Biochemist: Which surface does this 63-residue minibinder cover on its target, a MarR family transcriptional regulator from Malikia?

Target sequence: MSFQRFLSLVEALRESPTYPGMDPIEERMLNAMAVTWHAGTRLTVMAAMHMFPTISPSTVHRRLKTLRAKGLIELVPDLEDNRIKYVQATGRTEEYFALLGRCMAQAQLHVES

Starting binder: SRRRRARRALRRLEEEGAELLREFAEEAEKGKANPKKIAEFWQALQAIIDKYYSVKDLLKKLQ

Here is the predicted structure of the unmutated complex.
């Protein structure tokens, strides 16, 4: 079944040495931010701290720092007001989502054949 | 019985997951599998995966 194949592919991905090693909170945050980034809106740190109603803002702030340390995001000051910082994806994040997309597509190959 | 209900829930979650994967494949064939779409589908699949393993753990404890 495609769902069980997908589960196996994801487990293999998470065991890869190139996988960034995110915890569940970091994964939730990165996925939600990716949806926001491509809606055409720049994401501020302040906005990110309020995106997650079940996660405290202080926890979100700490996880932004760990995501940055893992090379998945950058925190970039606004050119006119350096009290404003934006959360930006890196190439490593784009590669991560590309791998996930491949896992989803590979799970379908046997169903379509 | 509780075991029978858990098995039905597990099958429904498998079906929901398979449906999402089929929908993603349709978007991908249209060239619309951009990072936003990947993140949206992954987010929905993660919710199903969490429930799936929770029910699977319950089923294991029931025998």

Structural biologist: A largely helical, hydrophobic surface, including the target's Phe3, Phe6, Leu7, Phe97, Leu100 and Met104, along with a more polar stretch from its Glu27 to His38. The binder lays two helices against it, the second making most of the contacts. Every structure and outcome here is a computed prediction, not a measurement. Each round mutates the best binder so far, called the reference.

Biochemist: Round one puts glutamate in place of Arg22, phenylalanine in place of Leu45 and phenylalanine in place of Tyr53. Is that worth synthesizing for tighter binding?

Structural biologist: No, predicted binding is far worse. Position 22 loses a marginal contact with target Gln108, while both phenylalanines keep their predecessors' partners, so the contacts hardly explain the drop.

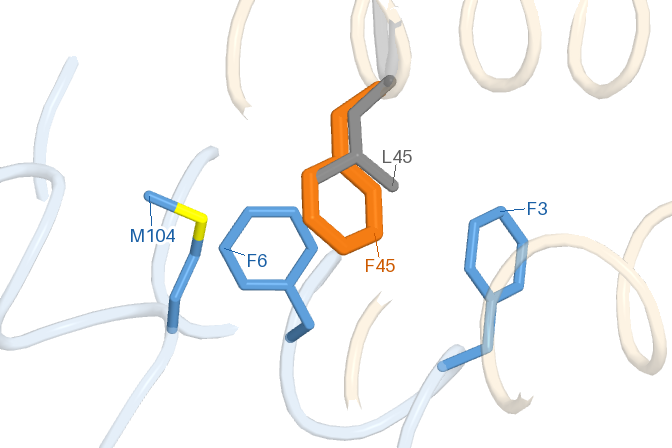
Phenylalanine (orange) in place of Leu45 (gray), beside target Phe3, Phe6 and Met104 (blue). In every panel, a dashed line is a polar contact in that particular model; the discussion ignores those that don't recur across predictions.

Biochemist: Glutamine in place of Leu21, isoleucine in place of Phe41 and glutamate in place of Tyr52: good idea or bad?

Structural biologist: Bad; predicted binding drops sharply, and the binder cannot be placed reliably. The original residues cover target Phe3, Phe6, Leu7 and Met104, a greasy surface probably ill suited to polar replacements.

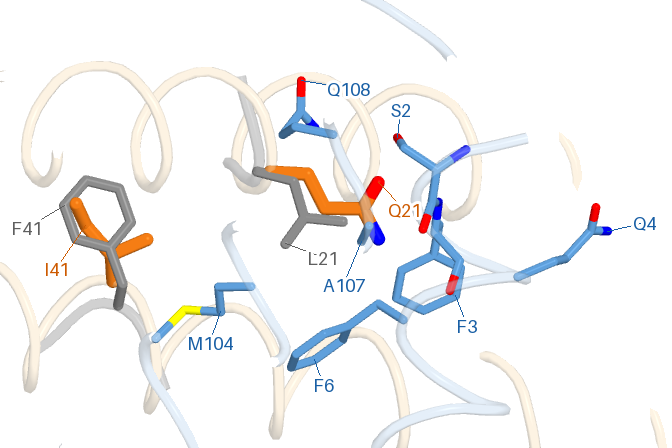
Glutamine in place of Leu21 and isoleucine in place of Phe41, near target Phe6 and Met104.

Biochemist: Where does valine in place of the binder's Glu27 land relative to the reference?

Structural biologist: Above it in the predictions, so it becomes the reference. Neither side chain touches the target consistently, leaving the gain unexplained by contacts.

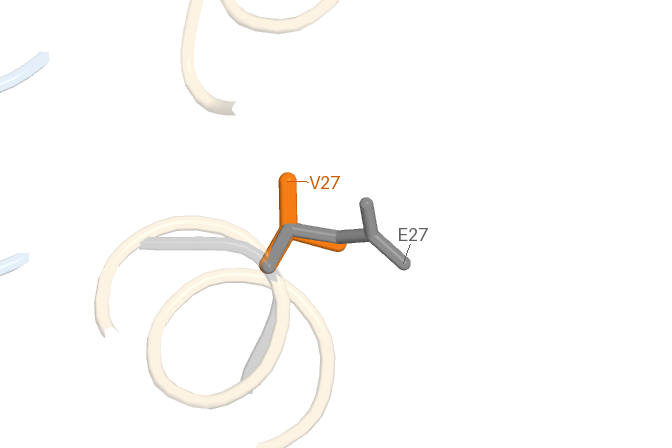
Valine in place of binder Glu27, with no target residue nearby.

Biochemist: With lysine in place of Pro35, glutamate in place of Lys37 and proline in place of Ile49, does it bind more tightly?

Structural biologist: No, it is predicted to bind far less tightly, with no dependable arrangement. In the reference, Pro35 meets target His38, and Ile49 meets target Phe3, Phe6 and Leu7. Proline at 49 may disrupt the helix, though that mutation isn't isolated.

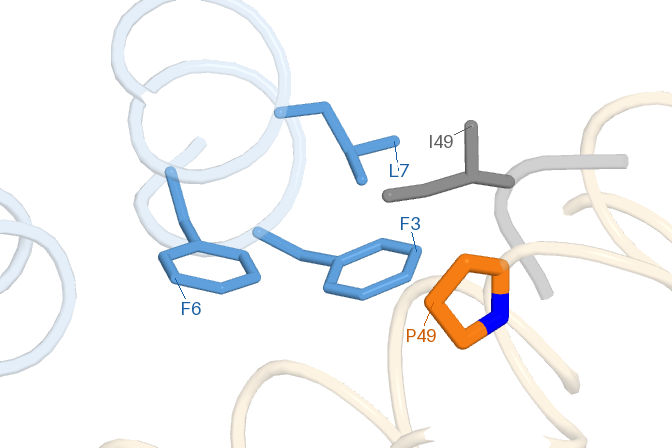
Proline in place of Ile49, beside target Phe3, Phe6 and Leu7.

Biochemist: Is a variant with lysine in place of Glu29, proline in place of Ala33 and aspartate in place of Ser54 worth making?

Structural biologist: Probably not; computed binding looks unchanged, and the reference stays. None of these positions engages the target steadily, before or after.

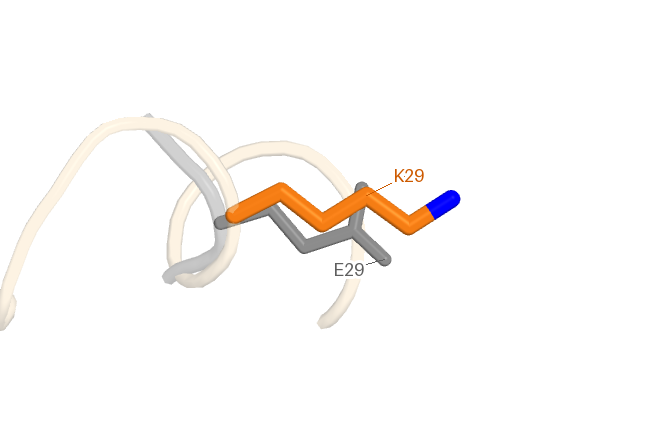
Lysine in place of Glu29, with no target residue nearby.

Biochemist: Is it a good idea to put methionine in place of Pro35, tyrosine in place of Trp42 and methionine in place of Ile49?

Structural biologist: Yes, predicted affinity rises, and all three join Val27 in the reference. Position 35 trades target His38 for Trp37, Glu94 and Phe97, plausibly because methionine is long and flexible enough to settle among those rings. Tyr42 keeps target Phe6 and Leu100, gives up Val10 and Asn31, and hydrogen-bonds to the target's Arg14 and Glu27. A ring with a hydroxyl seems suited to that boundary between oily and charged surface. Met49 keeps target Phe3 and Leu7 but loses Phe6, while binder Leu45 gains target Phe3. No single mutation can take the credit.

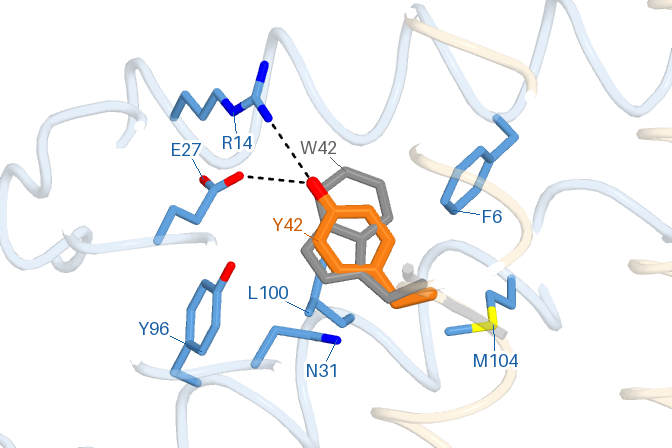
Tyrosine in place of Trp42, among target Phe6, Arg14, Glu27 and Leu100.

Biochemist: Where does tryptophan in place of Ala39 land?

Structural biologist: Far below the reference, as modelled. Ala39 nestles against target Ala34, Val35 and Phe97, its backbone hydrogen-bonding to target Asn31. Tryptophan loses that bond, and positions 36, 39 and 40 all let go of target Val35. The bulky ring probably wedges the helix away.

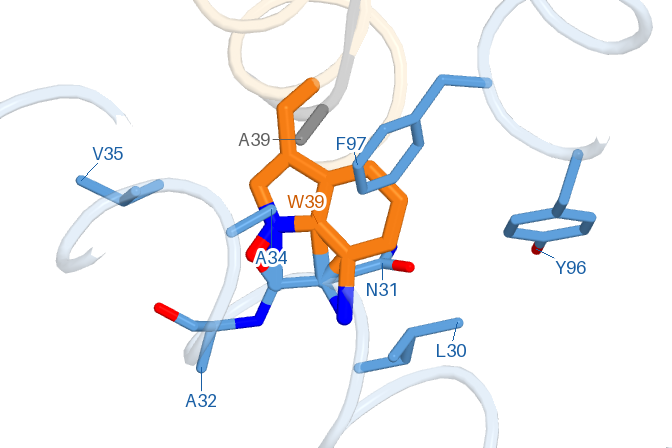
Tryptophan in place of Ala39, beside target Asn31, Ala34, Val35 and Phe97.

Biochemist: Does binding tighten with serine in place of Ala25, proline in place of Ala39 and phenylalanine in place of Tyr42?

Structural biologist: No, it is expected to weaken. Ser25 still meets target Gln108, but Pro39 loses the backbone bond to target Asn31. Phe42, lacking the hydroxyl, keeps its packing without the bonds to target Arg14 and Glu27. Either loss could matter.

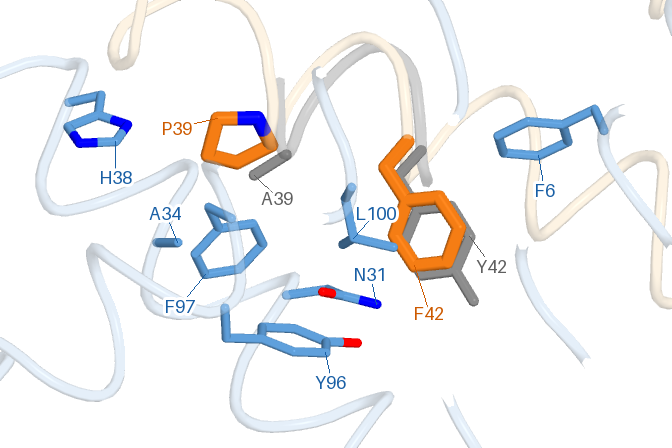
Phenylalanine in place of Tyr42 and proline in place of Ala39, near target Phe6, Asn31 and Phe97.

Biochemist: Would you synthesize glutamine in place of Glu14, glutamate in place of Met35 and leucine in place of Ile38?

Structural biologist: No, predicted binding is much weaker. Gln14 loses the hydrogen bond to target Gln4. Positions 35 and 38 retain only target Phe97, shedding Trp37, Glu94, Leu100, Gly101 and Met104. That thinner packing probably contributes.

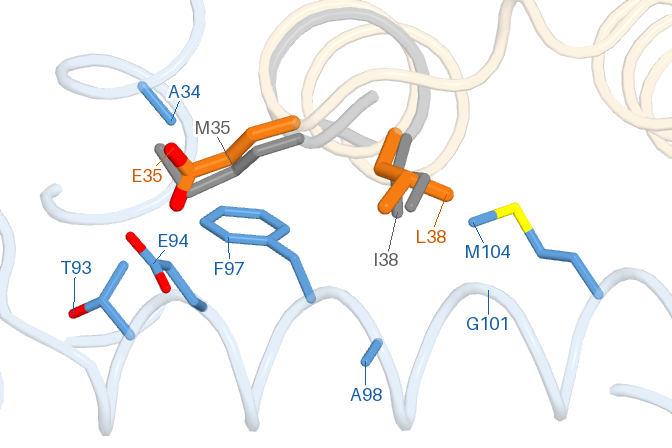
Glutamate in place of Met35 and leucine in place of Ile38, near target Glu94, Phe97 and Met104.

Biochemist: Arginine in place of Glu14, tyrosine in place of Lys36 and methionine in place of Gln46: good or bad?

Structural biologist: Neither, really; modelled binding holds steady, so the reference stands. Hydrogen bonds to target Gln4 and Glu27 disappear, while Tyr36 moves from target Val35 to Trp37 and His38, and Met46 rests on target Asn31. New packing may offset the lost bonds.

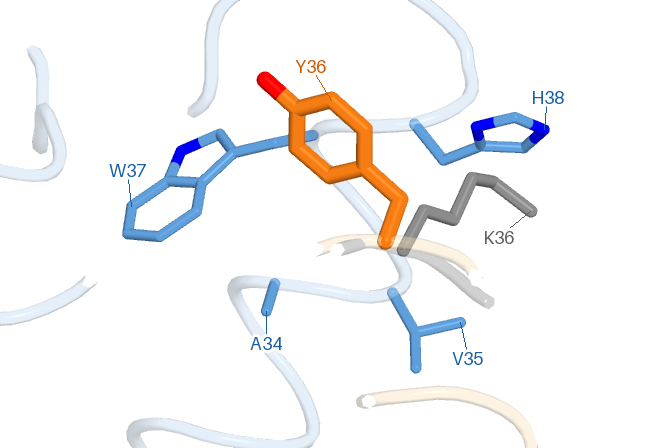
Tyrosine in place of Lys36, beside target Val35, Trp37 and His38.

Biochemist: Where does a round with phenylalanine in place of Leu21, leucine in place of Arg22 and threonine in place of Lys36 land?

Structural biologist: Far below the reference in predicted binding. Yet Phe21 adds target Phe3 and Gln108, and Thr36 hydrogen-bonds to the target backbone at Ala34 and Trp37. Binder Glu14 loses target Phe3, and position 22 its faint touch on target Gln108, but these contacts don't explain so large a fall.

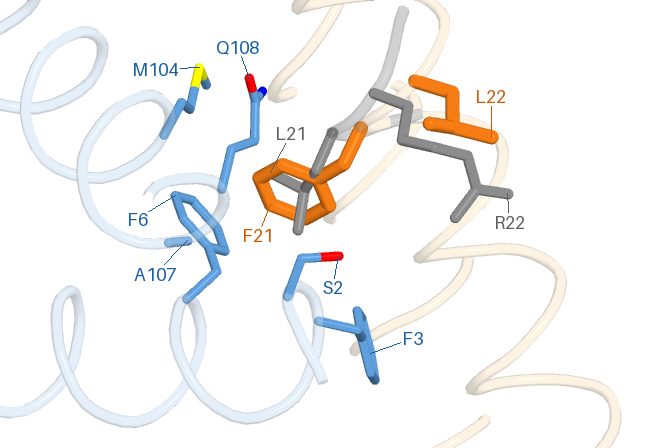
Phenylalanine in place of Leu21 and leucine in place of Arg22, near target Phe3, Phe6 and Gln108.

Biochemist: Does aspartate in place of Ala39 bind more tightly?

Structural biologist: No, far less tightly by prediction, and no convincing complex emerges. Burying a charge where alanine meets target Ala34, Val35 and Phe97 is probably costly, as is the extra size.

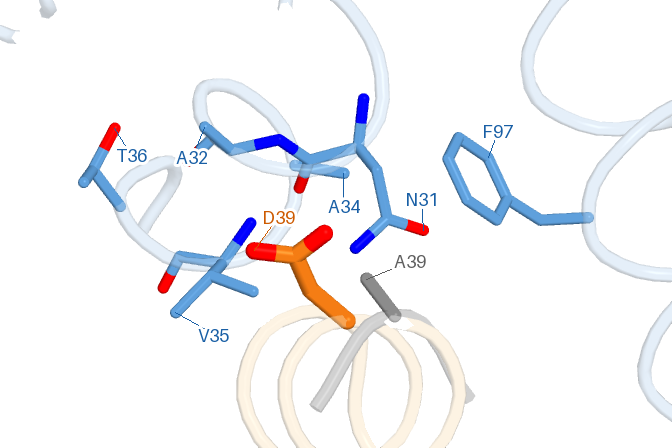
Aspartate in place of Ala39, near target Ala34, Val35 and Phe97.

Biochemist: Is tryptophan in place of Tyr52 worth synthesizing?

Structural biologist: Probably not; predicted binding is about the same, so tyrosine stays. Both rings lie on target Phe3 and Leu7, suggesting that either aromatic serves.

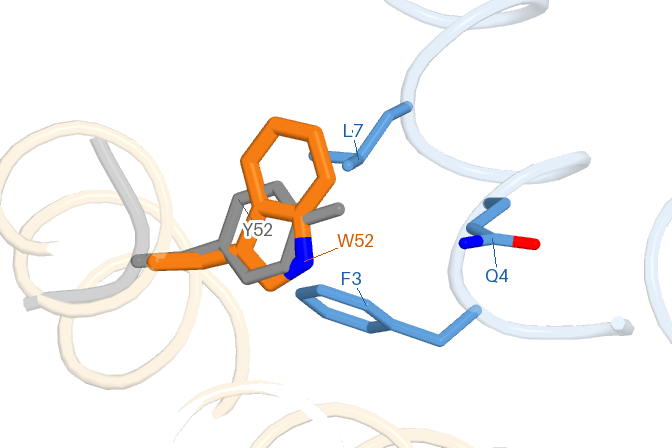
Tryptophan in place of Tyr52, beside target Phe3, Gln4 and Leu7.

Biochemist: Good idea or bad: asparagine in place of Arg22, histidine in place of Ala39 and glutamate in place of Gln43?

Structural biologist: Bad; computed binding falls steeply. Asn22 gains a hydrogen bond to target Gln108 and position 43 stays peripheral, but His39 keeps only target Val35, and Met35 loses target Trp37 and Glu94. Crowding at 39 is again plausible.

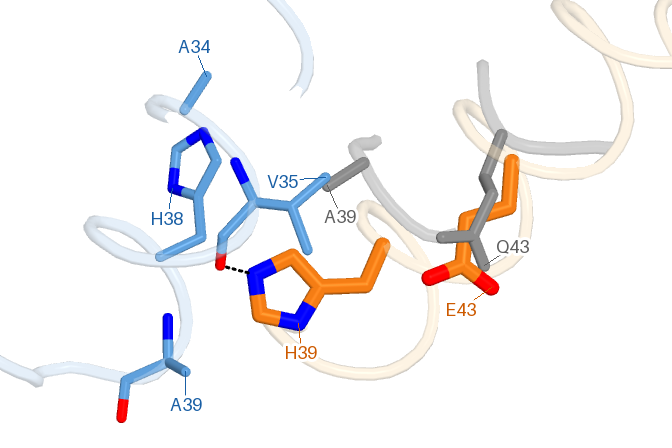
Histidine in place of binder Ala39 and glutamate in place of Gln43, near target Ala34, Val35 and His38.

Biochemist: Where do valine in place of Leu21, lysine in place of Tyr42 and phenylalanine in place of Gln43 leave us?

Structural biologist: Below the reference, the prediction says. Val21 no longer reaches target Phe6 or Met104, and Phe43 finds no lasting partner. Lys42 loses tyrosine's hydrogen bonds and brings a positive charge near target Arg14, which likely repels it.

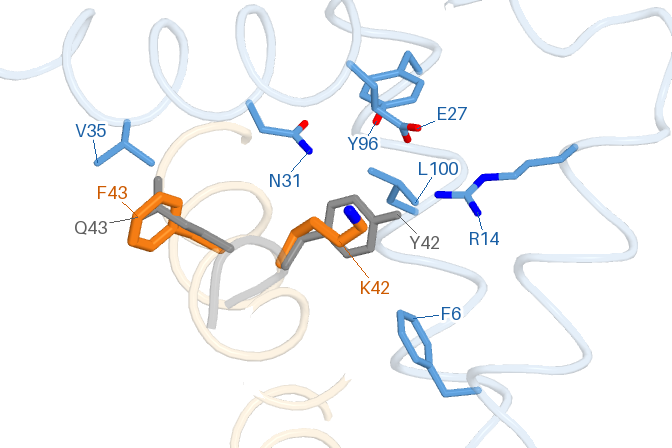
Lysine in place of Tyr42 and phenylalanine in place of Gln43, near target Arg14, Glu27 and Asn31.

Biochemist: Is binding tighter with histidine in place of Ala39, leucine in place of Phe41 and glutamine in place of Asp50?

Structural biologist: No, it is modelled as far weaker. His39 hydrogen-bonds to target His38, but the bond to target Asn31 goes, and Met35 loses its former partners. Leu41 falls short of target Met104, and neutral Gln50 cannot keep aspartate's salt bridge to target Arg28. Any of these could contribute.

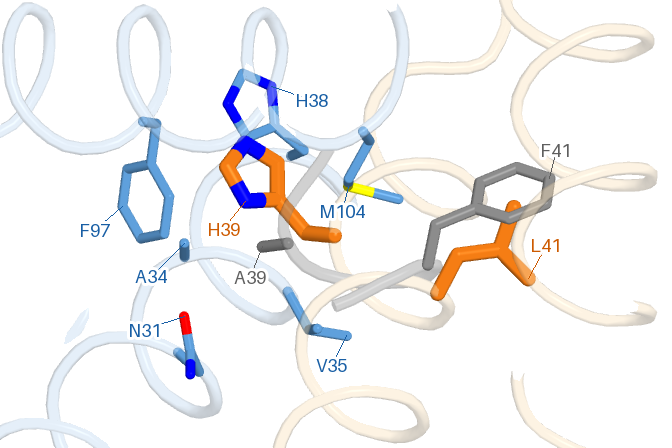
Histidine in place of Ala39 and leucine in place of Phe41, near target His38, Phe97 and Met104.

Biochemist: Is it worth making asparagine in place of Glu14, glutamine in place of Phe24 and leucine in place of Met35?

Structural biologist: No, expected binding is far worse, and the binder's position becomes uncertain. The reference uses these residues to reach target Phe3, Gln4, Trp37, Phe97 and Met104, among others. Removing the Phe24 ring from target Gly101 and Met104 may hurt, but the mutations can't be separated.

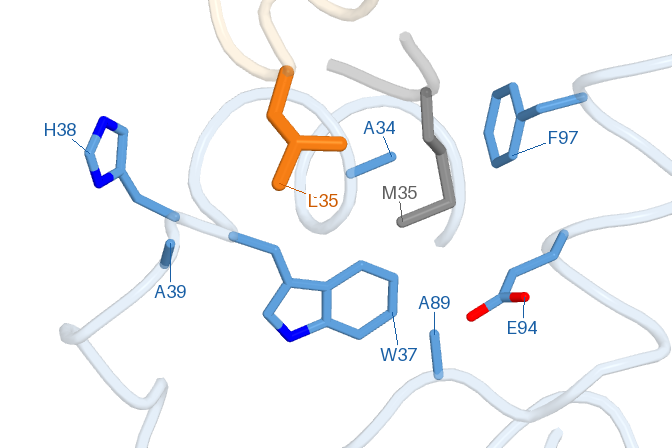
Leucine in place of Met35, near target Trp37, Glu94 and Phe97.

Biochemist: What about threonine in place of Ala39, isoleucine in place of Leu45 and leucine in place of Met49: a good idea?

Structural biologist: A bad one; predicted binding plunges, leaving no trustworthy placement. The reference's Leu45 and Met49 together cover target Phe3, Phe6, Leu7 and Met104. Threonine and isoleucine branch next to the backbone, which may suit this closely packed helix poorly, particularly at 39.

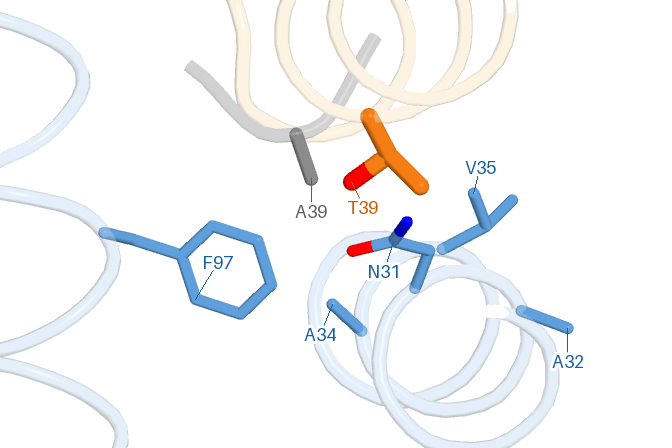
Threonine in place of Ala39, beside target Asn31, Ala34, Val35 and Phe97.

Biochemist: Where does the variant with arginine in place of Glu14, alanine in place of Lys36 and valine in place of Gln43 land?

Structural biologist: On par, as computed, so it isn't kept. Ala36 still touches target Val35, Val43 leans on target Asn31, and Tyr53 gains a hydrogen bond to target Glu11. The gains may balance lost bonds to target Gln4 and Asn31.

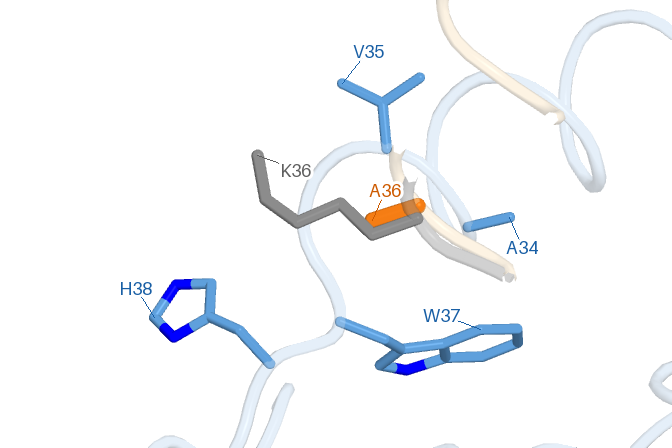
Alanine in place of Lys36, beside target Ala34, Val35, Trp37 and His38.

Biochemist: Which design is best overall?

Structural biologist: The one carrying Val27, Met35, Tyr42 and Met49, from rounds three and six. It is predicted to bind far better than the starting design, with a confidently modelled interface.

Its sequence: SRRRRARRALRRLEEEGAELLREFAEVAEKGKANMKKIAEFYQALQAIMDKYYSVKDLLKKLQ

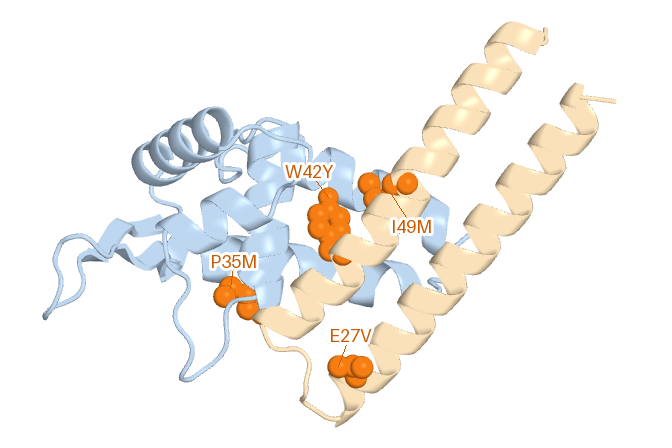
The final complex, with the target pale blue, the binder pale orange and side chains that differ from the start as orange spheres.

Biochemist: So what does this target want from a binder?

Structural biologist: The predictions favor broad hydrophobic coverage. Binder Leu45, Ile48, Met49, Tyr52 and Tyr53 cover the target's Phe3, Phe6 and Leu7, while binder Leu21, Phe24, Met35, Ile38 and Phe41 cover the patch around target Phe97 and Met104. Along the polar edge, they favor tyrosine at 42 bonding to target Arg14 and Glu27, with binder Asp50 facing target Arg28. Binder Val27 helps without a steady contact.

The clearest preference is for a tiny side chain, alanine, at binder position 39: every variant replacing it fares worse, including two single mutations. Position 52 accepts either aromatic tried, and 14, 36, 43 and 46 tolerate some changes. The remaining cautions come from combined mutations and are less certain: avoid polar residues on the hydrophobic patches, positive charge beside target Arg14 and proline in the middle of the second helix, and don't assume that similar hydrophobic side chains are interchangeable.